Engineer: The target is the histidine kinase domain of the Bacillus subtilis sensor kinase YbdK: KLRHDINTPLTALRLQLFYLEDQCHGQAVFESLYQQIEYISELTNEFNLYSAETLESSYIVNEEVRLNELLETAVKKWDYLYSMSGIELHYKPADQDVIWMSNTLWMERLFDNIFQNTLRHSKAKKMEVTIEHGDVFIRDDGIGFDRNESSEGLGLKIIEDTCRLLAITYELHTNDNGTGFLFSKE

The starting nanobody is: QVQLQQSGGGLVQAGGSLRLSCAASGRSSKLFVVGWFRQAPGKEREFVGGITRIGGETTYADSVRGRFTISRDDAKATVYLQMNSLKPEDTAVYYCATRRGGPVDLRNLDYAIWGQGTQVTVSS

Backbone model:
Amino acid sequence: KLRHDINTPLTALRLQLFYLEDQCHGQAVFESLYQQIEYISELTNEFNLYSAETLESSYIVNEEVRLNELLETAVKKWDYLYSMSGIELHYKPADQDVIWMSNTLWMERLFDNIFQNTLRHSKAKKMEVTIEHGDVFIRDDGIGFDRNESSEGLGLKIIEDTCRLLAITYELHTNDNGTGFLFSKE
Amino acid sequence: QVQLQQSGGGLVQAGGSLRLSCAASGRSSKLFVVGWFRQAPGKEREFVGGITRIGGETTYADSVRGRFTISRDDAKATVYLQMNSLKPEDTAVYYCATRRGGPVDLRNLDYAIWGQGTQVTVSS
């Protein structure tokens, strides 16, 4: 609930800023505004993760999560921002829906973090989200990221902590030719 | 929980070939990143090569590049090490290892789960 109440307006603000920047020919003040929005988004993600670790087991209930629908919703949410940033976003759902016993809100938070990291850091031209053999694959063709950079390392920590909280196993491979995430639930 | 079962070793003449297998067993049968290592008598264990699950990316030690090939069959939760053009120097106990989850650096990963080892002996 709290994440939804904050992230929805932040997404709307990003869209409004993109429209205004286009009309104002890319004035430098927009870069500062984007940085402030990203900072608030990062704080919100850290707060939500902290809240989950202190409240998770007694407050958030496992439910059936339909991966095709969840990822379709996530891709549609980010599609405009990716398009305006020159990143082709492609989604290939599973032929037959895959159901995980997990939590919708926390899985949305997990994937939003990945979409945000690619948008901010990767310089990718393409990003592909696929569901194969019951697992989620998210791959970009960017330059990869440096785990030692504080902002990139912090984003990885959030992903790792969220996966641990949800009992989702992940694999990450990153290099100069791109970054790939695999998420698996047994 | 997850256990690795190795097979495929043995005695072979120089120039020959062997294929080693590393299969996940137990209730949790998904296999993620896999590294292959070998240890000759009196020597430290050394990295031979590895393969990621995402993308199937492979890396090899210089001493085996071009002669060894790592592949995977995720439906069988099995990784293979195909060893061609074997030399007496390849004689060692070979181990496969994996780690459940996390960022992957095939050469510098702290592998947590190890197979039992397979002896490979190359005679000349």

Analyst: All structures and binding changes here are computed predictions, not laboratory measurements.

Engineer: Numbering each chain sequentially, what do the nanobody swaps R100K and P103A do in CDR3?

Analyst: Predicted affinity is about level, so the start remains our reference, the best design so far. R100 only grazes target T169, whereas K100 forms a salt bridge with target E186. A103 keeps proline's packing against target R147 and L172 but loses Y170. A gain and a loss may cancel, or neither may matter much.

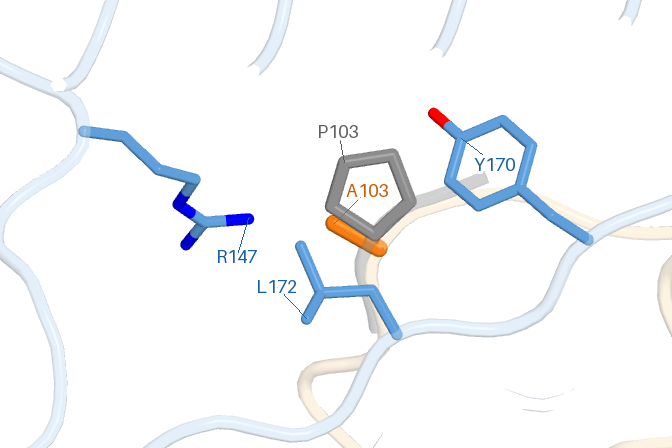
P103A beside target R147, Y170 and L172, with the old side chain gray, the new one orange and target residues blue. In every panel, a dashed line is a polar contact in that particular model; the text goes by what most predictions agree on, which may be fewer bonds.

Engineer: What about F32D in CDR1?

Analyst: It is predicted to bind far worse. F32 rests against target T169, L182 and S184, and with aspartate no reliable binding arrangement emerges. A small, charged group probably cannot replace the ring on this partly nonpolar patch.

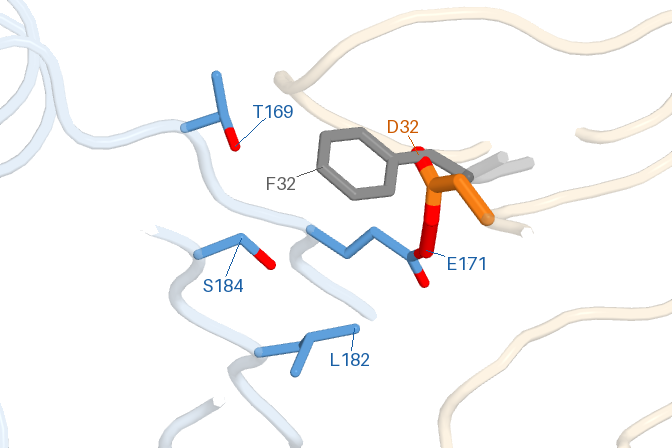
F32D with target T169, E171, L182 and S184.

Engineer: And S28R in CDR1 with V104I in CDR3?

Analyst: Predicted affinity falls sharply. S28 hydrogen-bonds to target E186, which arginine hardly reaches despite its complementary charge. I104 retains valine's packing against target E171 and its backbone bond with L172. The lost bond or the added bulk could be responsible, but this variant cannot separate them.

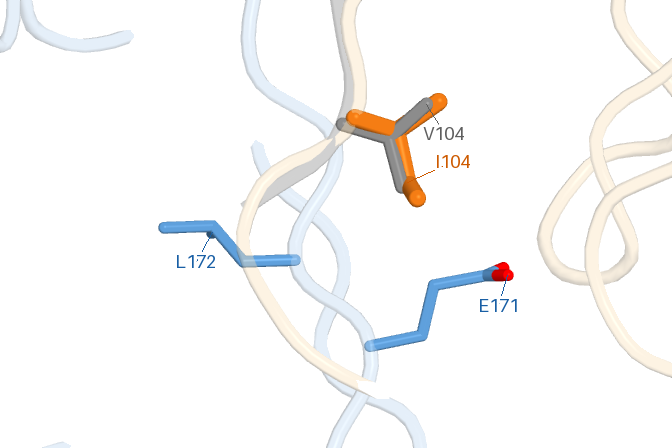
V104I beside target E171 and L172.

Engineer: How does I54V in CDR2 fare?

Analyst: It is a better predicted binder and becomes the reference. Valine keeps the backbone hydrogen bond to target E171 and the packing against R139, E171, G180 and F181, while giving up F137 and L182. Binder P103 also loses target R147. Lost contacts don't explain a gain, though the smaller side chain may fit more comfortably.

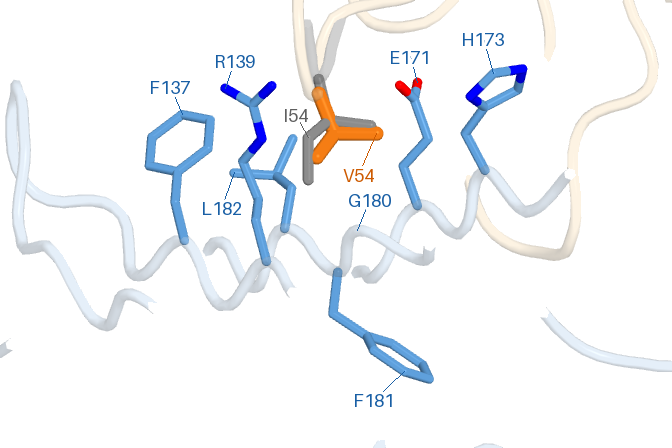
I54V among target F137, R139, E171, G180, F181 and L182.

Engineer: What happens with G102L in CDR3?

Analyst: That swap is computed to be strongly unfavorable. G102 pairs its backbone with those of target Y170 and L172, and the leucine variant cannot be placed with confidence. In this loop sequence, the pairing may depend on glycine's small size or flexibility.

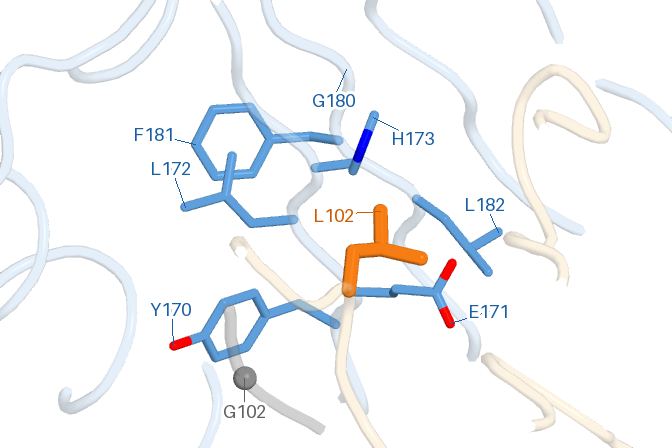
G102L laid onto the earlier design's pose, near target Y170, E171 and L172.

Engineer: What about G55A in CDR2 with P103I in CDR3?

Analyst: Predicted affinity rises, and both swaps join I54V in the reference. G55 skims target R139, while A55 has no lasting contact. P103 lies against target Y170 and L172, whereas I103 meets R147, L156 and L172, a plausible setting for a nonpolar side chain. Hydrogen bonds also appear from the binder's V54 backbone to target R139, and from binder E57 to target H173 and N175. Neither swap can be credited alone.

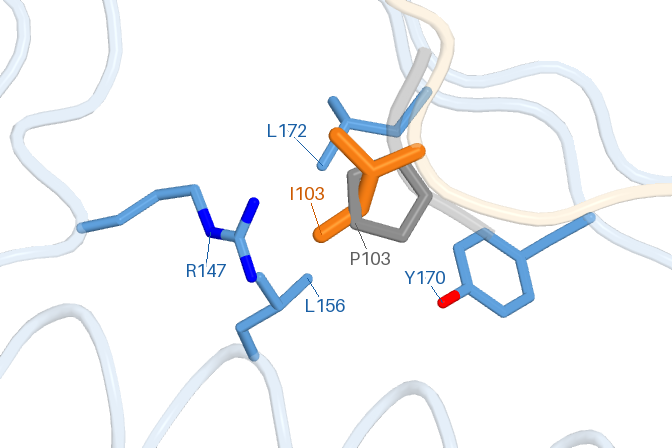
P103I with target R147, L156, Y170 and L172.

Engineer: And V54I, restoring isoleucine in this background?

Analyst: It is expected to hurt greatly. Isoleucine preserves valine's contacts, including the backbone bonds to target R139 and E171, and adds packing against H173. Valine is now favored in two backgrounds, which suggests that the extra carbon crowds this site.

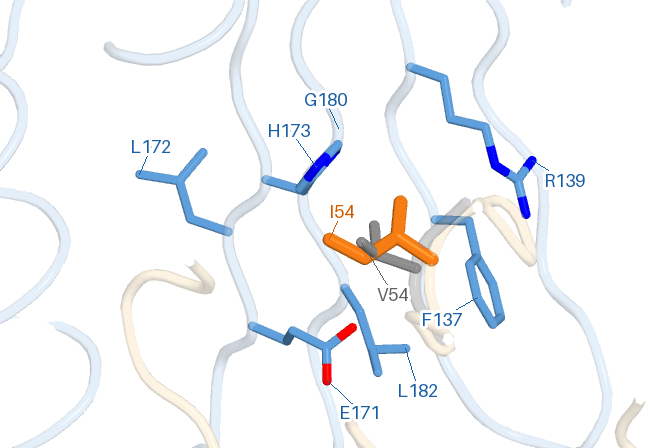
V54I among target R139, E171, H173, G180 and L182.

Engineer: What does G101Y do in CDR3?

Analyst: It makes a much poorer predicted binder. Glycine and tyrosine both merely brush target T169 and Y170, so the contacts offer no explanation. The loop may need a backbone shape that glycine adopts more easily.

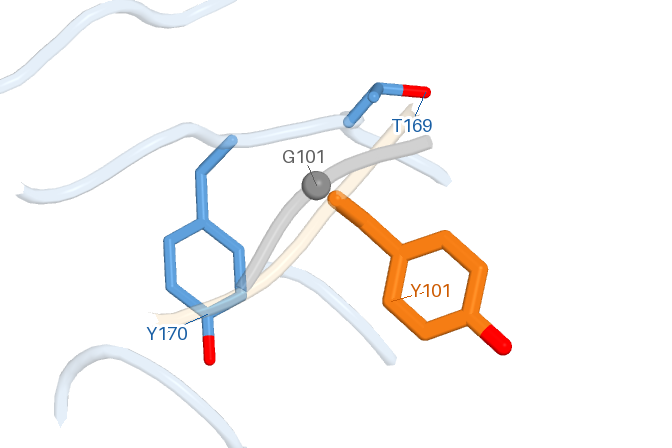
G101Y beside target T169 and Y170.

Engineer: And G101V at the same position?

Analyst: Predicted affinity falls, though less steeply. Valine also makes only glancing contact with target T169 and Y170. Both results fit a position with little tolerance for a side chain, and the reference keeps glycine.

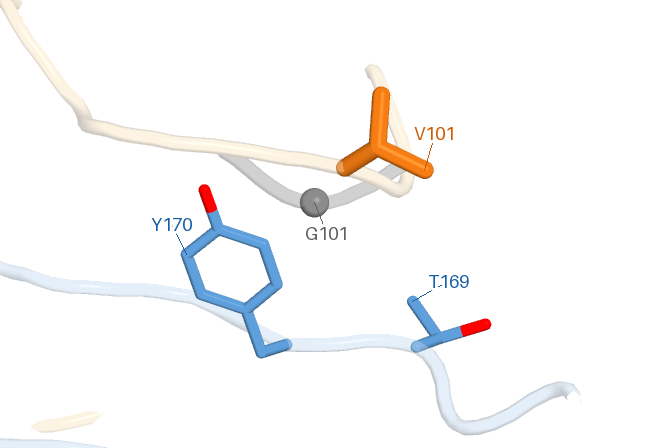
G101V beside target T169 and Y170.

Engineer: How about V33T in CDR1?

Analyst: Predicted binding is essentially unchanged, so the swap is not kept. Threonine resembles valine in shape and retains the backbone bond to target E171, while its hydroxyl adds another bond to that residue. The cost of taking the hydroxyl out of water may offset the gain.

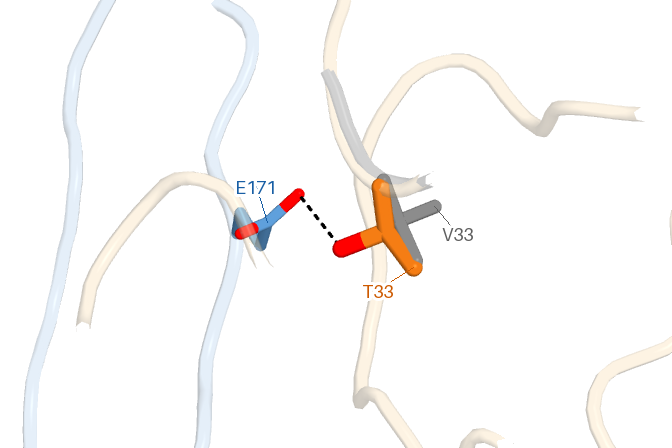
V33T beside target E171.

Engineer: What comes of combining V33I with G102L, I103Y and V104A?

Analyst: The variant is predicted to bind far worse. I33 adds packing against target E171, and CDR3 rearranges. L102 trades glycine's backbone pairing for packing against target R147, Y170 and L172. Y103 leaves target L156, lies against E171, L172 and H173, and hydrogen-bonds to R147 and L172. A104 loses valine's packing against target E171 and its pairing with L172. Binder R100 now rests against target T169, and binder G101 pairs with target Y170, but backbone-to-backbone pairing with target L172 is gone, which may explain the drop.

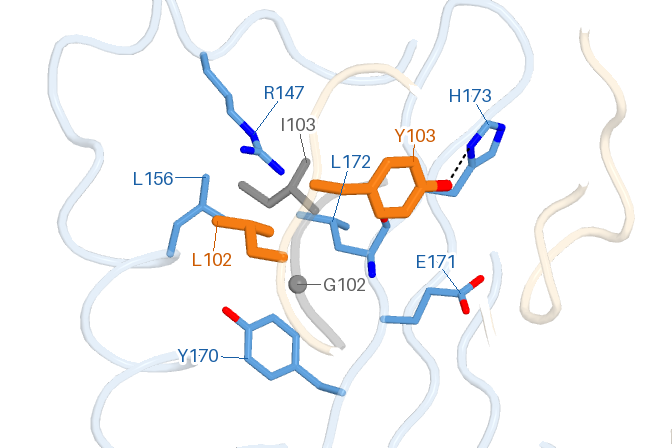
I103Y and G102L with target R147, L156, Y170, E171, L172 and H173.

Engineer: And V33P, T52I, V54I and R107S, spread across the three CDRs?

Analyst: Together they are computed to be highly unfavorable. Proline has no amide hydrogen, and position 33 loses its backbone bond to target E171. I54 loses the bond to target R139, and binder E57 loses its bond to target N175. Position 52 still meets target H173, while 107 has no persistent contact either way. V54I is unfavorable alone and proline is a plausible liability, but their shares are unknown.

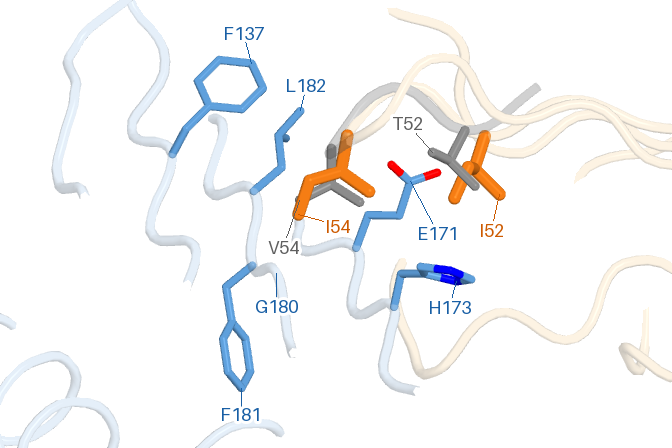
V54I and T52I with target E171, H173, G180, F181 and L182.

Engineer: What about V33T with R100N, G102L and V104M?

Analyst: This combination is expected to help, and all four swaps enter the reference. T33 adds its hydroxyl bond to target E171, and N100 packs against target T169 where arginine made a hydrogen bond. L102 and M104 give up backbone pairing, with leucine resting against target R147 and L172, and methionine against T174. Binder G101 takes over the pairing with target Y170 and L172. Binder I103 shifts its packing from target R147 and L172 toward E171, and its backbone pairs with L172.

The loop seems to slip by one residue along the target strand. That could explain why G102L is tolerated here, where the backbone pairing is rebuilt, although no single swap is isolated.

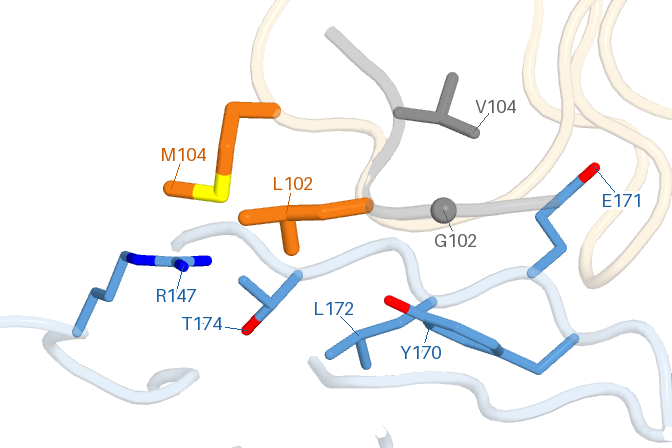
G102L and V104M with target R147, Y170, E171, L172 and T174.

Engineer: How do F32Y in CDR1 and A55F in CDR2 fare?

Analyst: Predicted affinity holds about steady, and the reference stands. Y32 keeps the ring's packing and adds a hydrogen bond to target S184. Unlike alanine, F55 reaches target R139, H173, G178, T179 and G180. Binder V54 gains packing against target R139, while binder L102 loses target R147. The added contacts bring no clear net benefit.

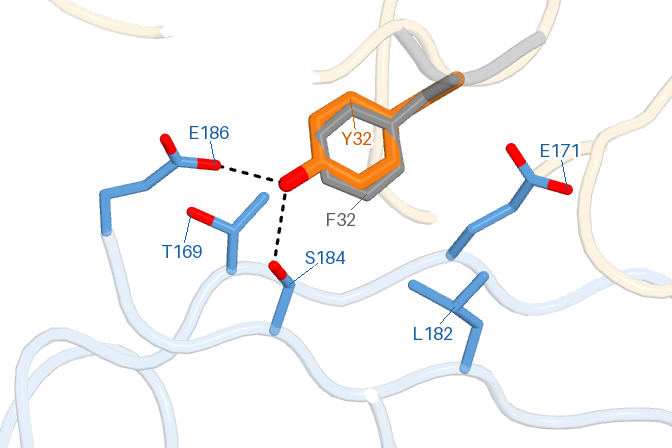
F32Y with target T169, E171, L182, S184 and E186.

Engineer: And F32I with G101F?

Analyst: Predicted affinity drops steeply, and no trustworthy complex emerges. F32I removes the ring that covers target T169, L182 and S184, while G101F adds bulk where the binder's backbone pairs with target Y170 and L172. Either could be disruptive, given the earlier swaps at these positions.

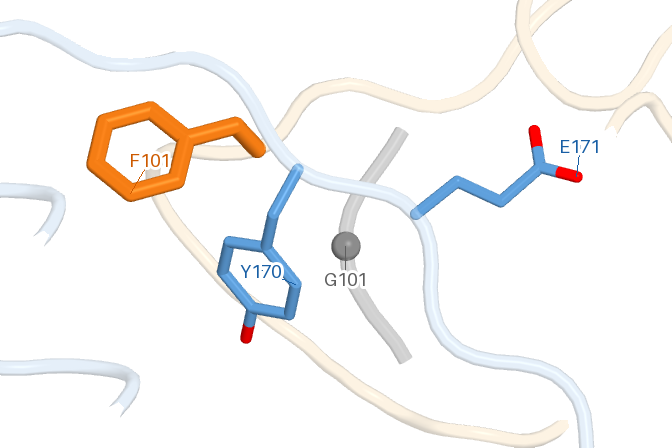
G101F laid onto the earlier design's pose, near target Y170 and E171.

Engineer: Which design is best overall?

Analyst: The one carrying V33T, I54V, G55A, R100N, G102L, P103I and V104M. It is predicted to bind far better than the start, with a confidently modelled interface: QVQLQQSGGGLVQAGGSLRLSCAASGRSSKLFTVGWFRQAPGKEREFVGGITRVAGETTYADSVRGRFTISRDDAKATVYLQMNSLKPEDTAVYYCATRNGLIMDLRNLDYAIWGQGTQVTVSS

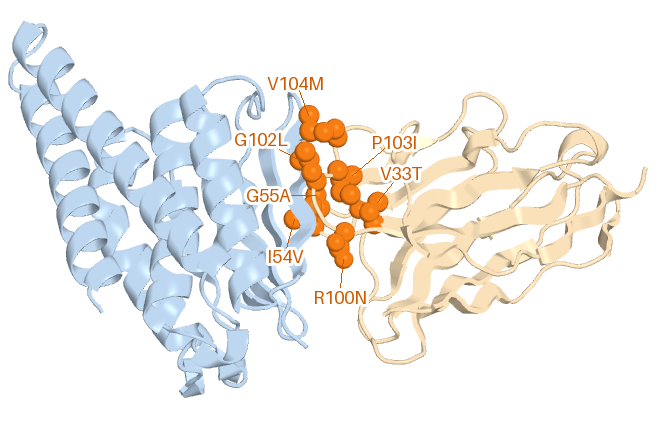
The final complex, with the target pale blue, the binder pale orange and side chains that differ from the start as orange spheres.

Engineer: So what does this target want from a binder?

Analyst: The predictions favor a CDR3 backbone paired with the target strand at Y170 and L172. In the best design, binder G101 and I103 supply that pairing, while nonpolar L102 and M104 pack alongside. They also favor an aromatic ring at binder position 32, over target T169, L182 and S184, along with valine or threonine at 33 and a compact valine at 54, both bonding through their backbones to target E171.

Polar contacts surround this core. Binder K30 and R53 form salt bridges with target D135, binder S28 bonds to target E186, and binder E57 to target N175, though no variant tests these individually.

The predictions argue against losing the ring at 32, isoleucine at 54, bulky replacements for G101, and CDR3 swaps that break the strand pairing without rebuilding it.